# Substitutions in a minibinder against a clostridial stress responsive protein

The binder covers a mostly helical surface on a stress responsive protein from Clostridia, where small nonpolar side chains lie among polar and charged ones. Two helices of the 93-residue minibinder face this patch.

Target sequence, possibly one domain of the protein: MLYHNVMWKFCDAEGKTRDENIEIVRAGLTALPEKISEIKSLTFIKNEVVCDRNFDAMLTVVTENEDDLNAYKVHPEHQKVASYVKKVTSGRAAVDYYK

Starting binder: SEEELIEELEKIIEDYLDEMFENLKEDFDGGNPKYVKRMSLKFIEKAIMKLADQIVDDLLKENGIKPTKKVKKLAKKVFKKALKKKVKKLMKQ

Every structure and outcome here comes from computation, and no binding was measured. Each design is compared with the baseline, the best design up to that point.

## Tyr16Glu and Lys50Tyr

Binder Tyr16, on helix 1, grazes target Pro76 and Gln79, while Lys50, on helix 2, has no lasting contact. What happens when they become glutamate and tyrosine?

Prediction: Binding is expected to stay about the same, and the baseline stands. Glu16 finds no steady partner, while Tyr50 and binder Leu51 settle against target Ala71. These contacts may be too peripheral to matter.

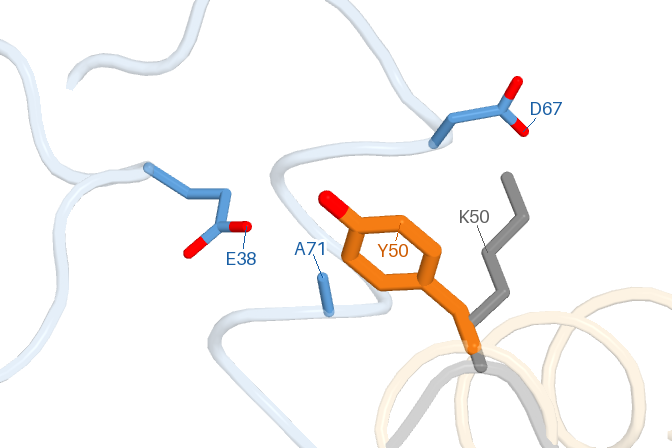
Lys50Tyr near target Glu38, Asp67 and Ala71, with the old side chain gray, the new one orange and target residues blue. Here and below, any dashes link polar atoms that lie close in one sampled model; the text counts only contacts that most of the models share.

## Asn23Ser

On helix 1, binder Asn23 hydrogen-bonds to target Gln79 and Ser83 and rests against Ala82. How does serine fare here?

Prediction: This is a large predicted loss, and Asn23 stays. The binder can no longer be placed reliably. Serine is probably too small to supply both the hydrogen bonds and the packing.

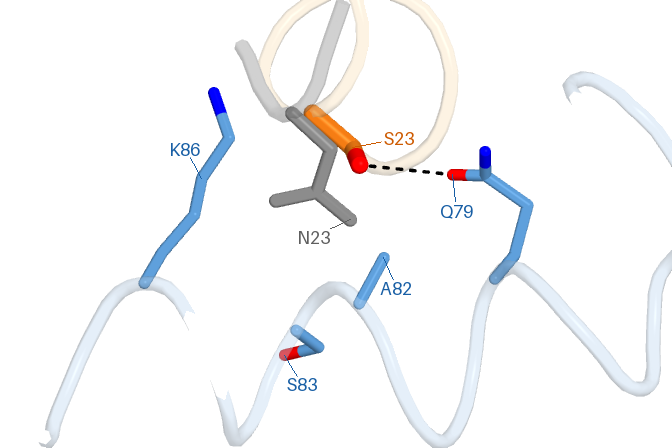
Asn23Ser with target Gln79, Ala82, Ser83 and Lys86.

## Ser40Asp

Binder Ser40, on helix 2, makes no steady contact with the target. What does aspartate do there?

Prediction: The complex is predicted to be about as stable, so the baseline is unchanged. Asp40 also stays clear of the target, which likely explains the tolerance. Elsewhere, binder Glu22, Glu26 and Asp27 lose salt bridges, while Asp27 gains one to target Arg92 and some new packing appears.

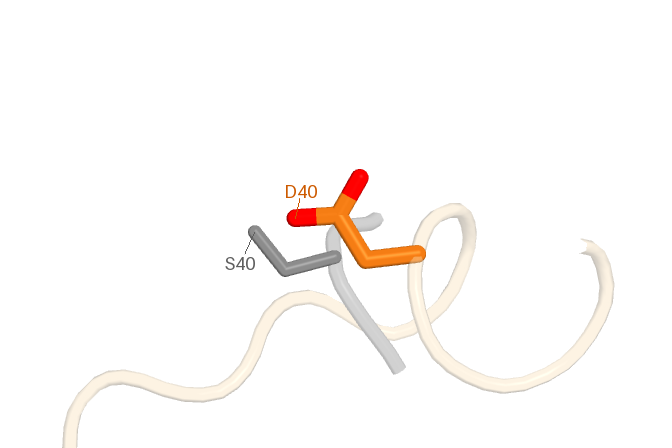
Ser40Asp, with no target residue close enough to draw.

## Ile55Tyr and Glu62Trp

Along helix 2, binder Ile55 lies against target Pro76, and Glu62 forms a salt bridge with target Lys80. What if both become aromatic?

Prediction: The pair is predicted to destabilize the complex severely and is dropped. No dependable binding arrangement emerges. Tyrosine may crowd the proline, and tryptophan cannot form the salt bridge, but their effects cannot be separated here.

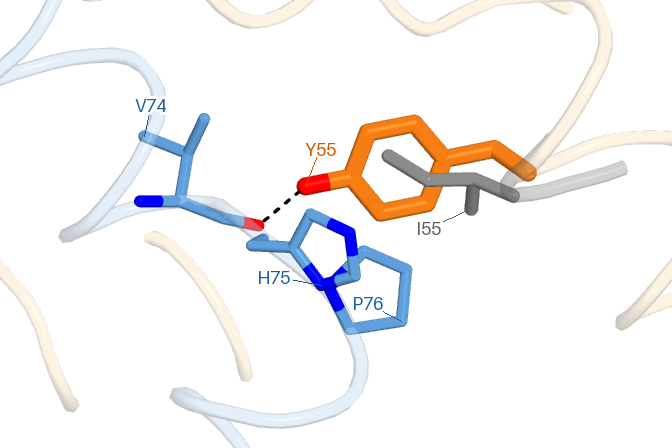
Ile55Tyr with target Val74, His75 and Pro76.

## Glu62Leu

What follows if binder Glu62, the partner of target Lys80, alone becomes leucine?

Prediction: Binding is predicted to weaken, so glutamate remains. Leu62 makes no lasting target contact. Both uncharged replacements at this position appear in poorer designs, suggesting that the charge is useful.

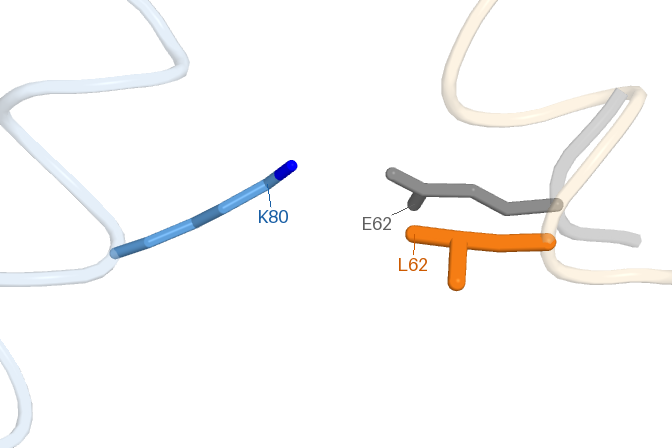
Glu62Leu with target Lys80.

## Ile48Asp

Binder Ile48, on helix 2, sits against target Val74. What is the effect of aspartate?

Prediction: The substitution is expected to hurt and is discarded. The binder's placement becomes uncertain. Burying a carboxylate against valine would cost it its surrounding water without offering a polar partner, a likely reason for the loss.

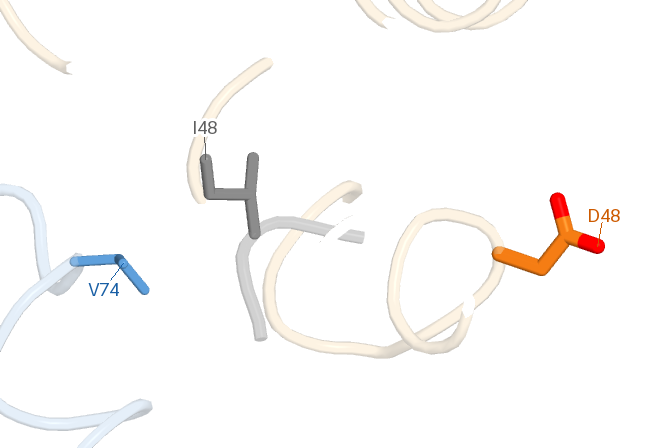
Ile48Asp laid onto the earlier design's pose, beside target Val74.

## Glu22Trp and Asn23Thr

Binder Glu22 forms a salt bridge with target Lys86, and neighboring Asn23 touches target Gln79, Ala82 and Ser83. How do tryptophan and threonine compare?

Prediction: Little change in binding is expected, and the baseline holds. Trp22 lies against Lys86 and makes a backbone hydrogen bond with it. Thr23 keeps the hydrogen bond to Gln79 and contacts Ala82 and Ser83. Its methyl group may provide packing that serine lacks, though Trp22 could also be compensating.

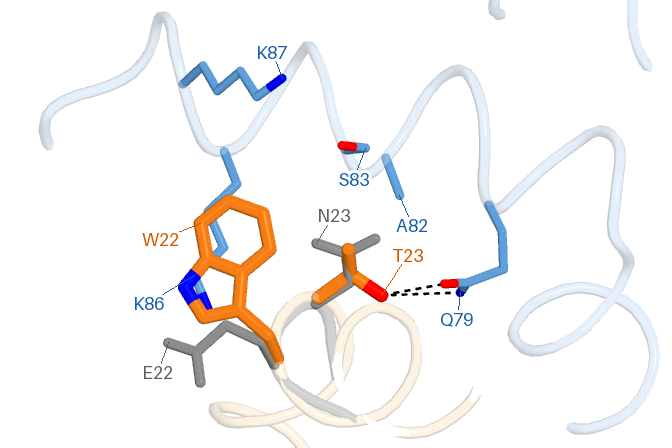
Asn23Thr and Glu22Trp with target Gln79, Ala82, Ser83, Lys86 and Lys87.

## Leu24Ile and Gln54Leu

Binder Leu24, on helix 1, leans on target Lys73, and Gln54, on helix 2, hydrogen-bonds to target His75. What comes of isoleucine and leucine in their places?

Prediction: There is no clear predicted gain or loss, and neither is kept. Ile24 only brushes target Lys73, Val74 and Gln79, while Leu54 packs against His75 and Pro76. Binder Leu51 gains target Ala71 and Asp58 pairs with target Lys80, but Ala47 loses target Val74. These exchanges may roughly cancel.

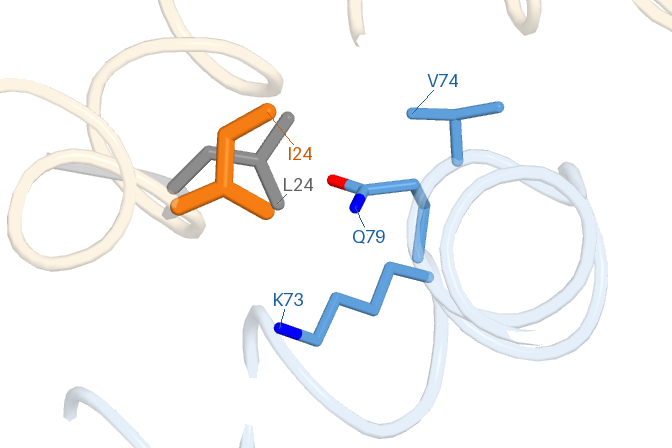
Leu24Ile with target Lys73, Val74 and Gln79.

## Glu26Asp

Binder Glu26, on helix 1, forms a salt bridge with Arg92 on a target strand. What does a shorter acid do?

Prediction: It is expected neither to help nor to hurt, and the baseline stays. Asp26 hardly reaches Arg92, so this particular bridge seems to contribute little.

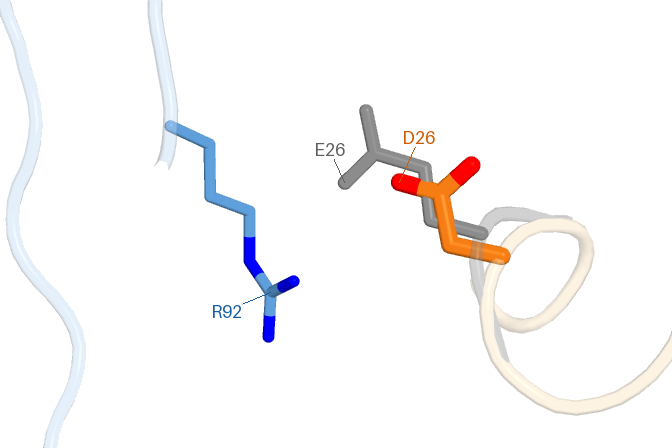
Glu26Asp with target Arg92.

## Leu24Asn

What happens when binder Leu24, which rests on target Lys73, becomes asparagine?

Prediction: This is predicted to destabilize the complex, so leucine stays. The binder has no well-defined position on the target. A polar amide probably suits the hydrocarbon stem of Lys73 and nearby Val74 less well than a nonpolar side chain does.

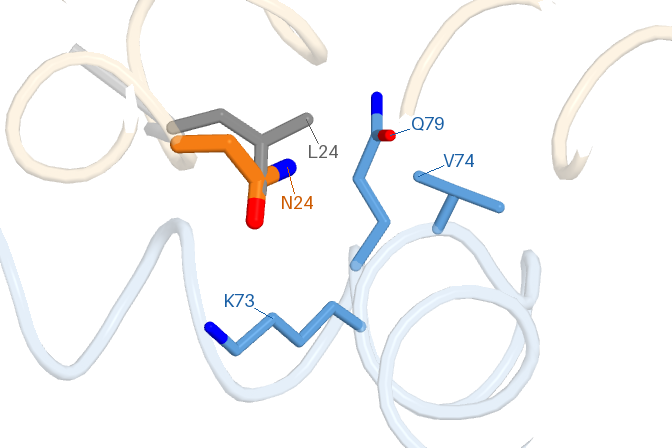
Leu24Asn with target Lys73, Val74 and Gln79.

## Met20Gly

Binder Met20, on helix 1, packs against target Val74 and Gln79. What is the result of removing its side chain?

Prediction: A predicted loss follows, and Met20 is retained. How the binder sits becomes unclear. Glycine likely leaves a gap over Val74 and may also loosen the helix.

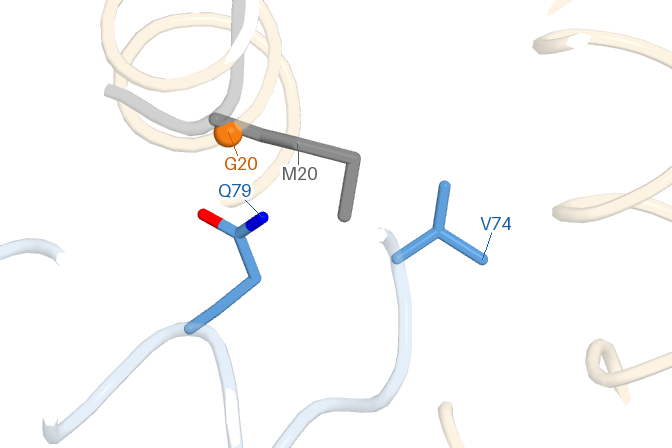
Met20Gly with target Val74 and Gln79.

## Glu19Gln and Leu51Trp

Binder Glu19, on helix 1, hydrogen-bonds to target Ser83, and Leu51, on helix 2, contacts target Val74 and His75. How do glutamine and tryptophan fare?

Prediction: Together they are predicted to strengthen binding, and this design becomes the baseline. Gln19 only skims target Ser83 and Lys86. Trp51 spreads across target Glu38, Ala71, Val74, His75 and Pro76 and hydrogen-bonds to the backbone of Ala71. Binder Lys50 also pairs with Glu38, and Gln54 meets Pro76. The broad ring is a plausible cause, though this design does not isolate it.

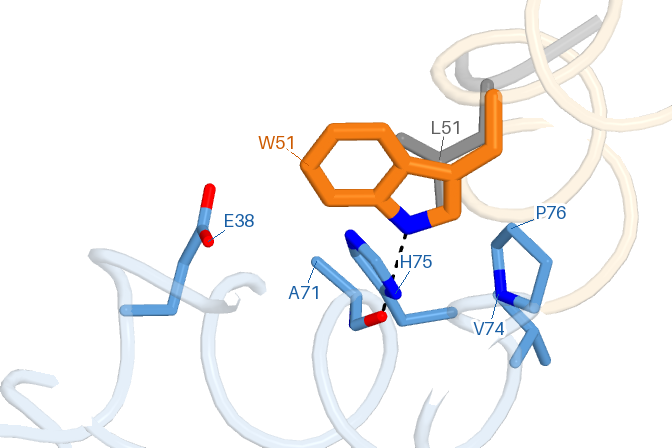
Leu51Trp with target Glu38, Ala71, Val74, His75 and Pro76.

## Gln19Glu

Binder Gln19 sits in light contact with target Ser83 and Lys86. What does returning to glutamate do?

Prediction: The reversal is expected to help and is carried forward. The hydrogen bond to Ser83 returns, plausibly because a carboxylate is a better acceptor, although binder Glu22 stops packing against Lys86. Leu51Trp is now the only difference from the start, so the predicted gain over that design belongs to the tryptophan.

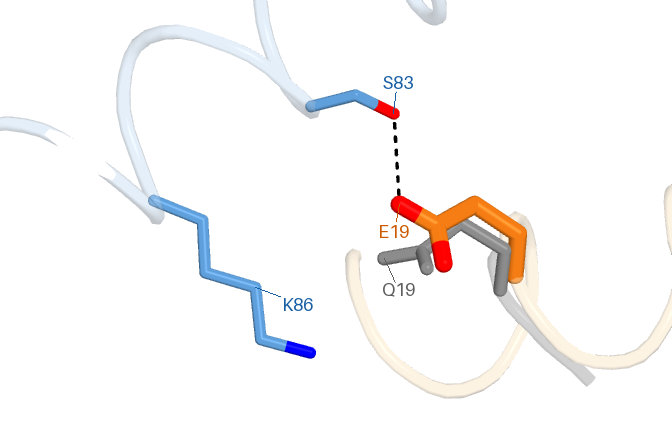
Gln19Glu with target Ser83 and Lys86.

## Phe43Leu

Binder Phe43, on helix 2, just reaches target Asn70. What does leucine change?

Prediction: It is predicted to stabilize the complex and joins the baseline. Leu43 touches Asn70 only lightly too. Target Lys86 loses its salt bridge with binder Glu22 and gains a hydrogen bond with binder Asn23. The contacts at position 43 do not explain the improvement.

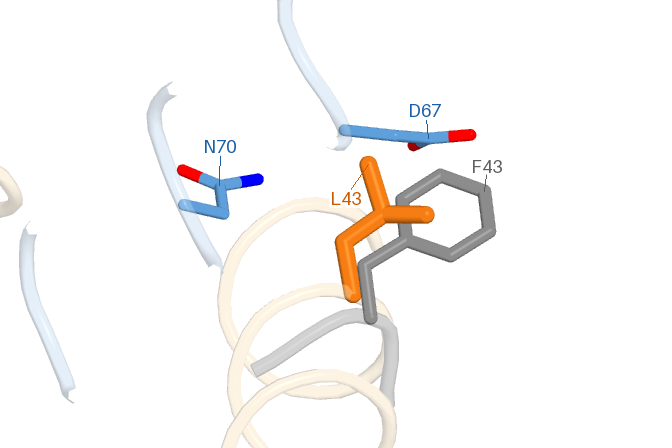
Phe43Leu with target Asp67 and Asn70.

## Phe28Asn and Ala47Leu

Binder Phe28, on helix 1, has no steady target contact, while Ala47, on helix 2, sits against target Asn70. What do asparagine and leucine bring?

Prediction: The pair is predicted to weaken binding and is set aside. Asn28 grazes target Lys73, and Leu47 contacts target Asn70 and Ala71. Binder Gln54 and Asp58 gain polar contacts with target Glu77 and Lys80, respectively, but Trp51 loses its packing against Glu38 and its hydrogen bond to Ala71. Leucine may displace the tryptophan, or losing Phe28 may disturb the binder's fold.

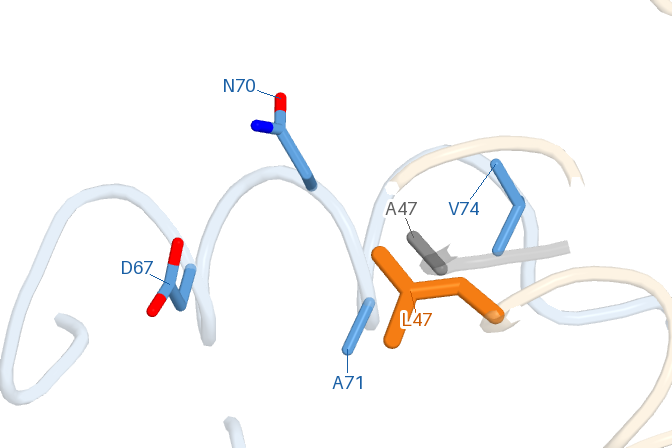
Ala47Leu with target Asp67, Asn70, Ala71 and Val74.

## Glu19Arg and Leu24Ile

Binder Glu19 hydrogen-bonds to target Ser83, and Leu24 now rests on target Val74. What happens with arginine and isoleucine?

Prediction: They are expected to hurt, leaving the baseline in place. Arg19 has no steady partner, and Ile24 only brushes Val74 and Gln79. Binder Asn23 loses target Ala82 and Lys86, while Glu22 regains its bridge to Lys86. A positive charge near that lysine may be unfavorable, but isoleucine could share the blame.

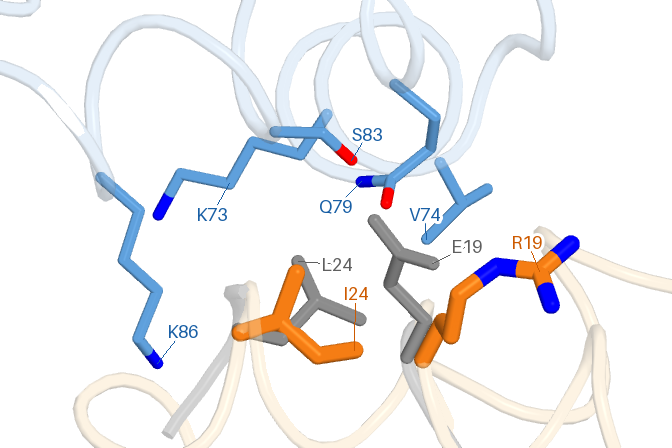
Leu24Ile and Glu19Arg with target Lys73, Val74, Gln79, Ser83 and Lys86.

## Met20Asp

Binder Met20 still lies against target Val74 and Gln79. How does aspartate do there?

Prediction: The predicted loss is large, and methionine stays. Asp20 touches and hydrogen-bonds to Gln79 but gives up Val74, and Lys86 again trades binder Asn23 for Glu22. As with glycine, the likely cost is lost nonpolar cover over Val74, here compounded by a charge.

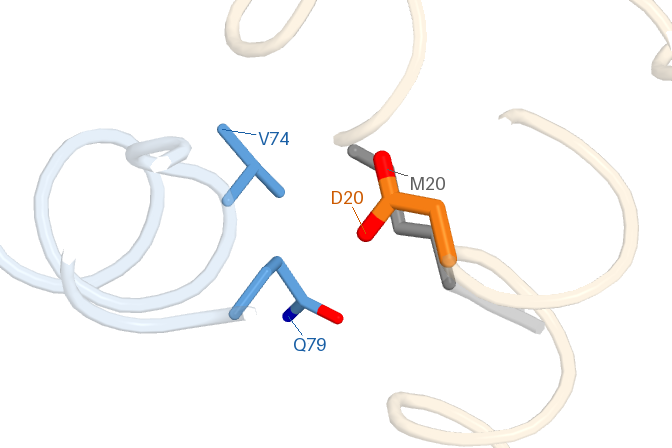
Met20Asp with target Val74 and Gln79.

## What this target wants from a binder

The best design carries Phe43Leu and Leu51Trp. It is predicted to bind far better than the start, with a confidently modelled interface.

Final binder: SEEELIEELEKIIEDYLDEMFENLKEDFDGGNPKYVKRMSLKLIEKAIMKWADQIVDDLLKENGIKPTKKVKKLAKKVFKKALKKKVKKLMKQ

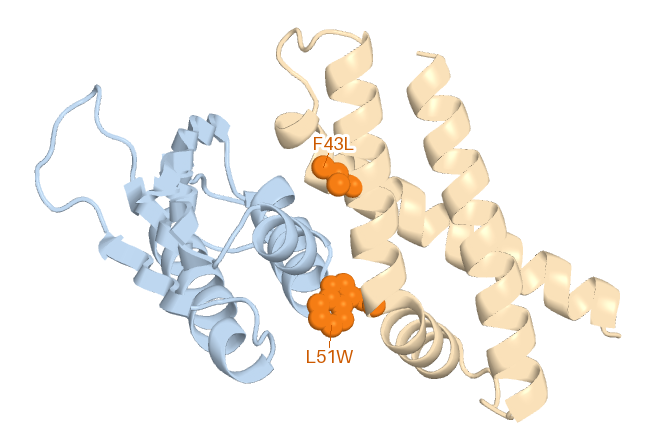
The final complex, with the target pale blue, the binder pale orange and side chains that differ from the start as orange spheres.

The predictions favor nonpolar cover around target Val74, supplied by binder Met20, Leu24, Ile44, Ile48 and Trp51, with Ile55 against target Pro76. At binder position 51 they favor tryptophan, which combines broad packing with a hydrogen bond to the target backbone. At 43 they prefer leucine to phenylalanine, for unclear reasons.

Around target Gln79 and Ser83, they favor hydrogen-bond partners with enough reach: binder Glu19 and Asn23. The salt bridges from binder positions 22 and 26 appear dispensable. Glu62 is preferred to leucine in the starting design, although its bridge is absent from the final interface.

The predictions argue against aspartate at binder position 20 or 48, glycine at 20, serine at 23 and asparagine at 24. Bulkier side chains at 47 and 55 and arginine at 19 also warrant caution, though each appears only alongside another substitution.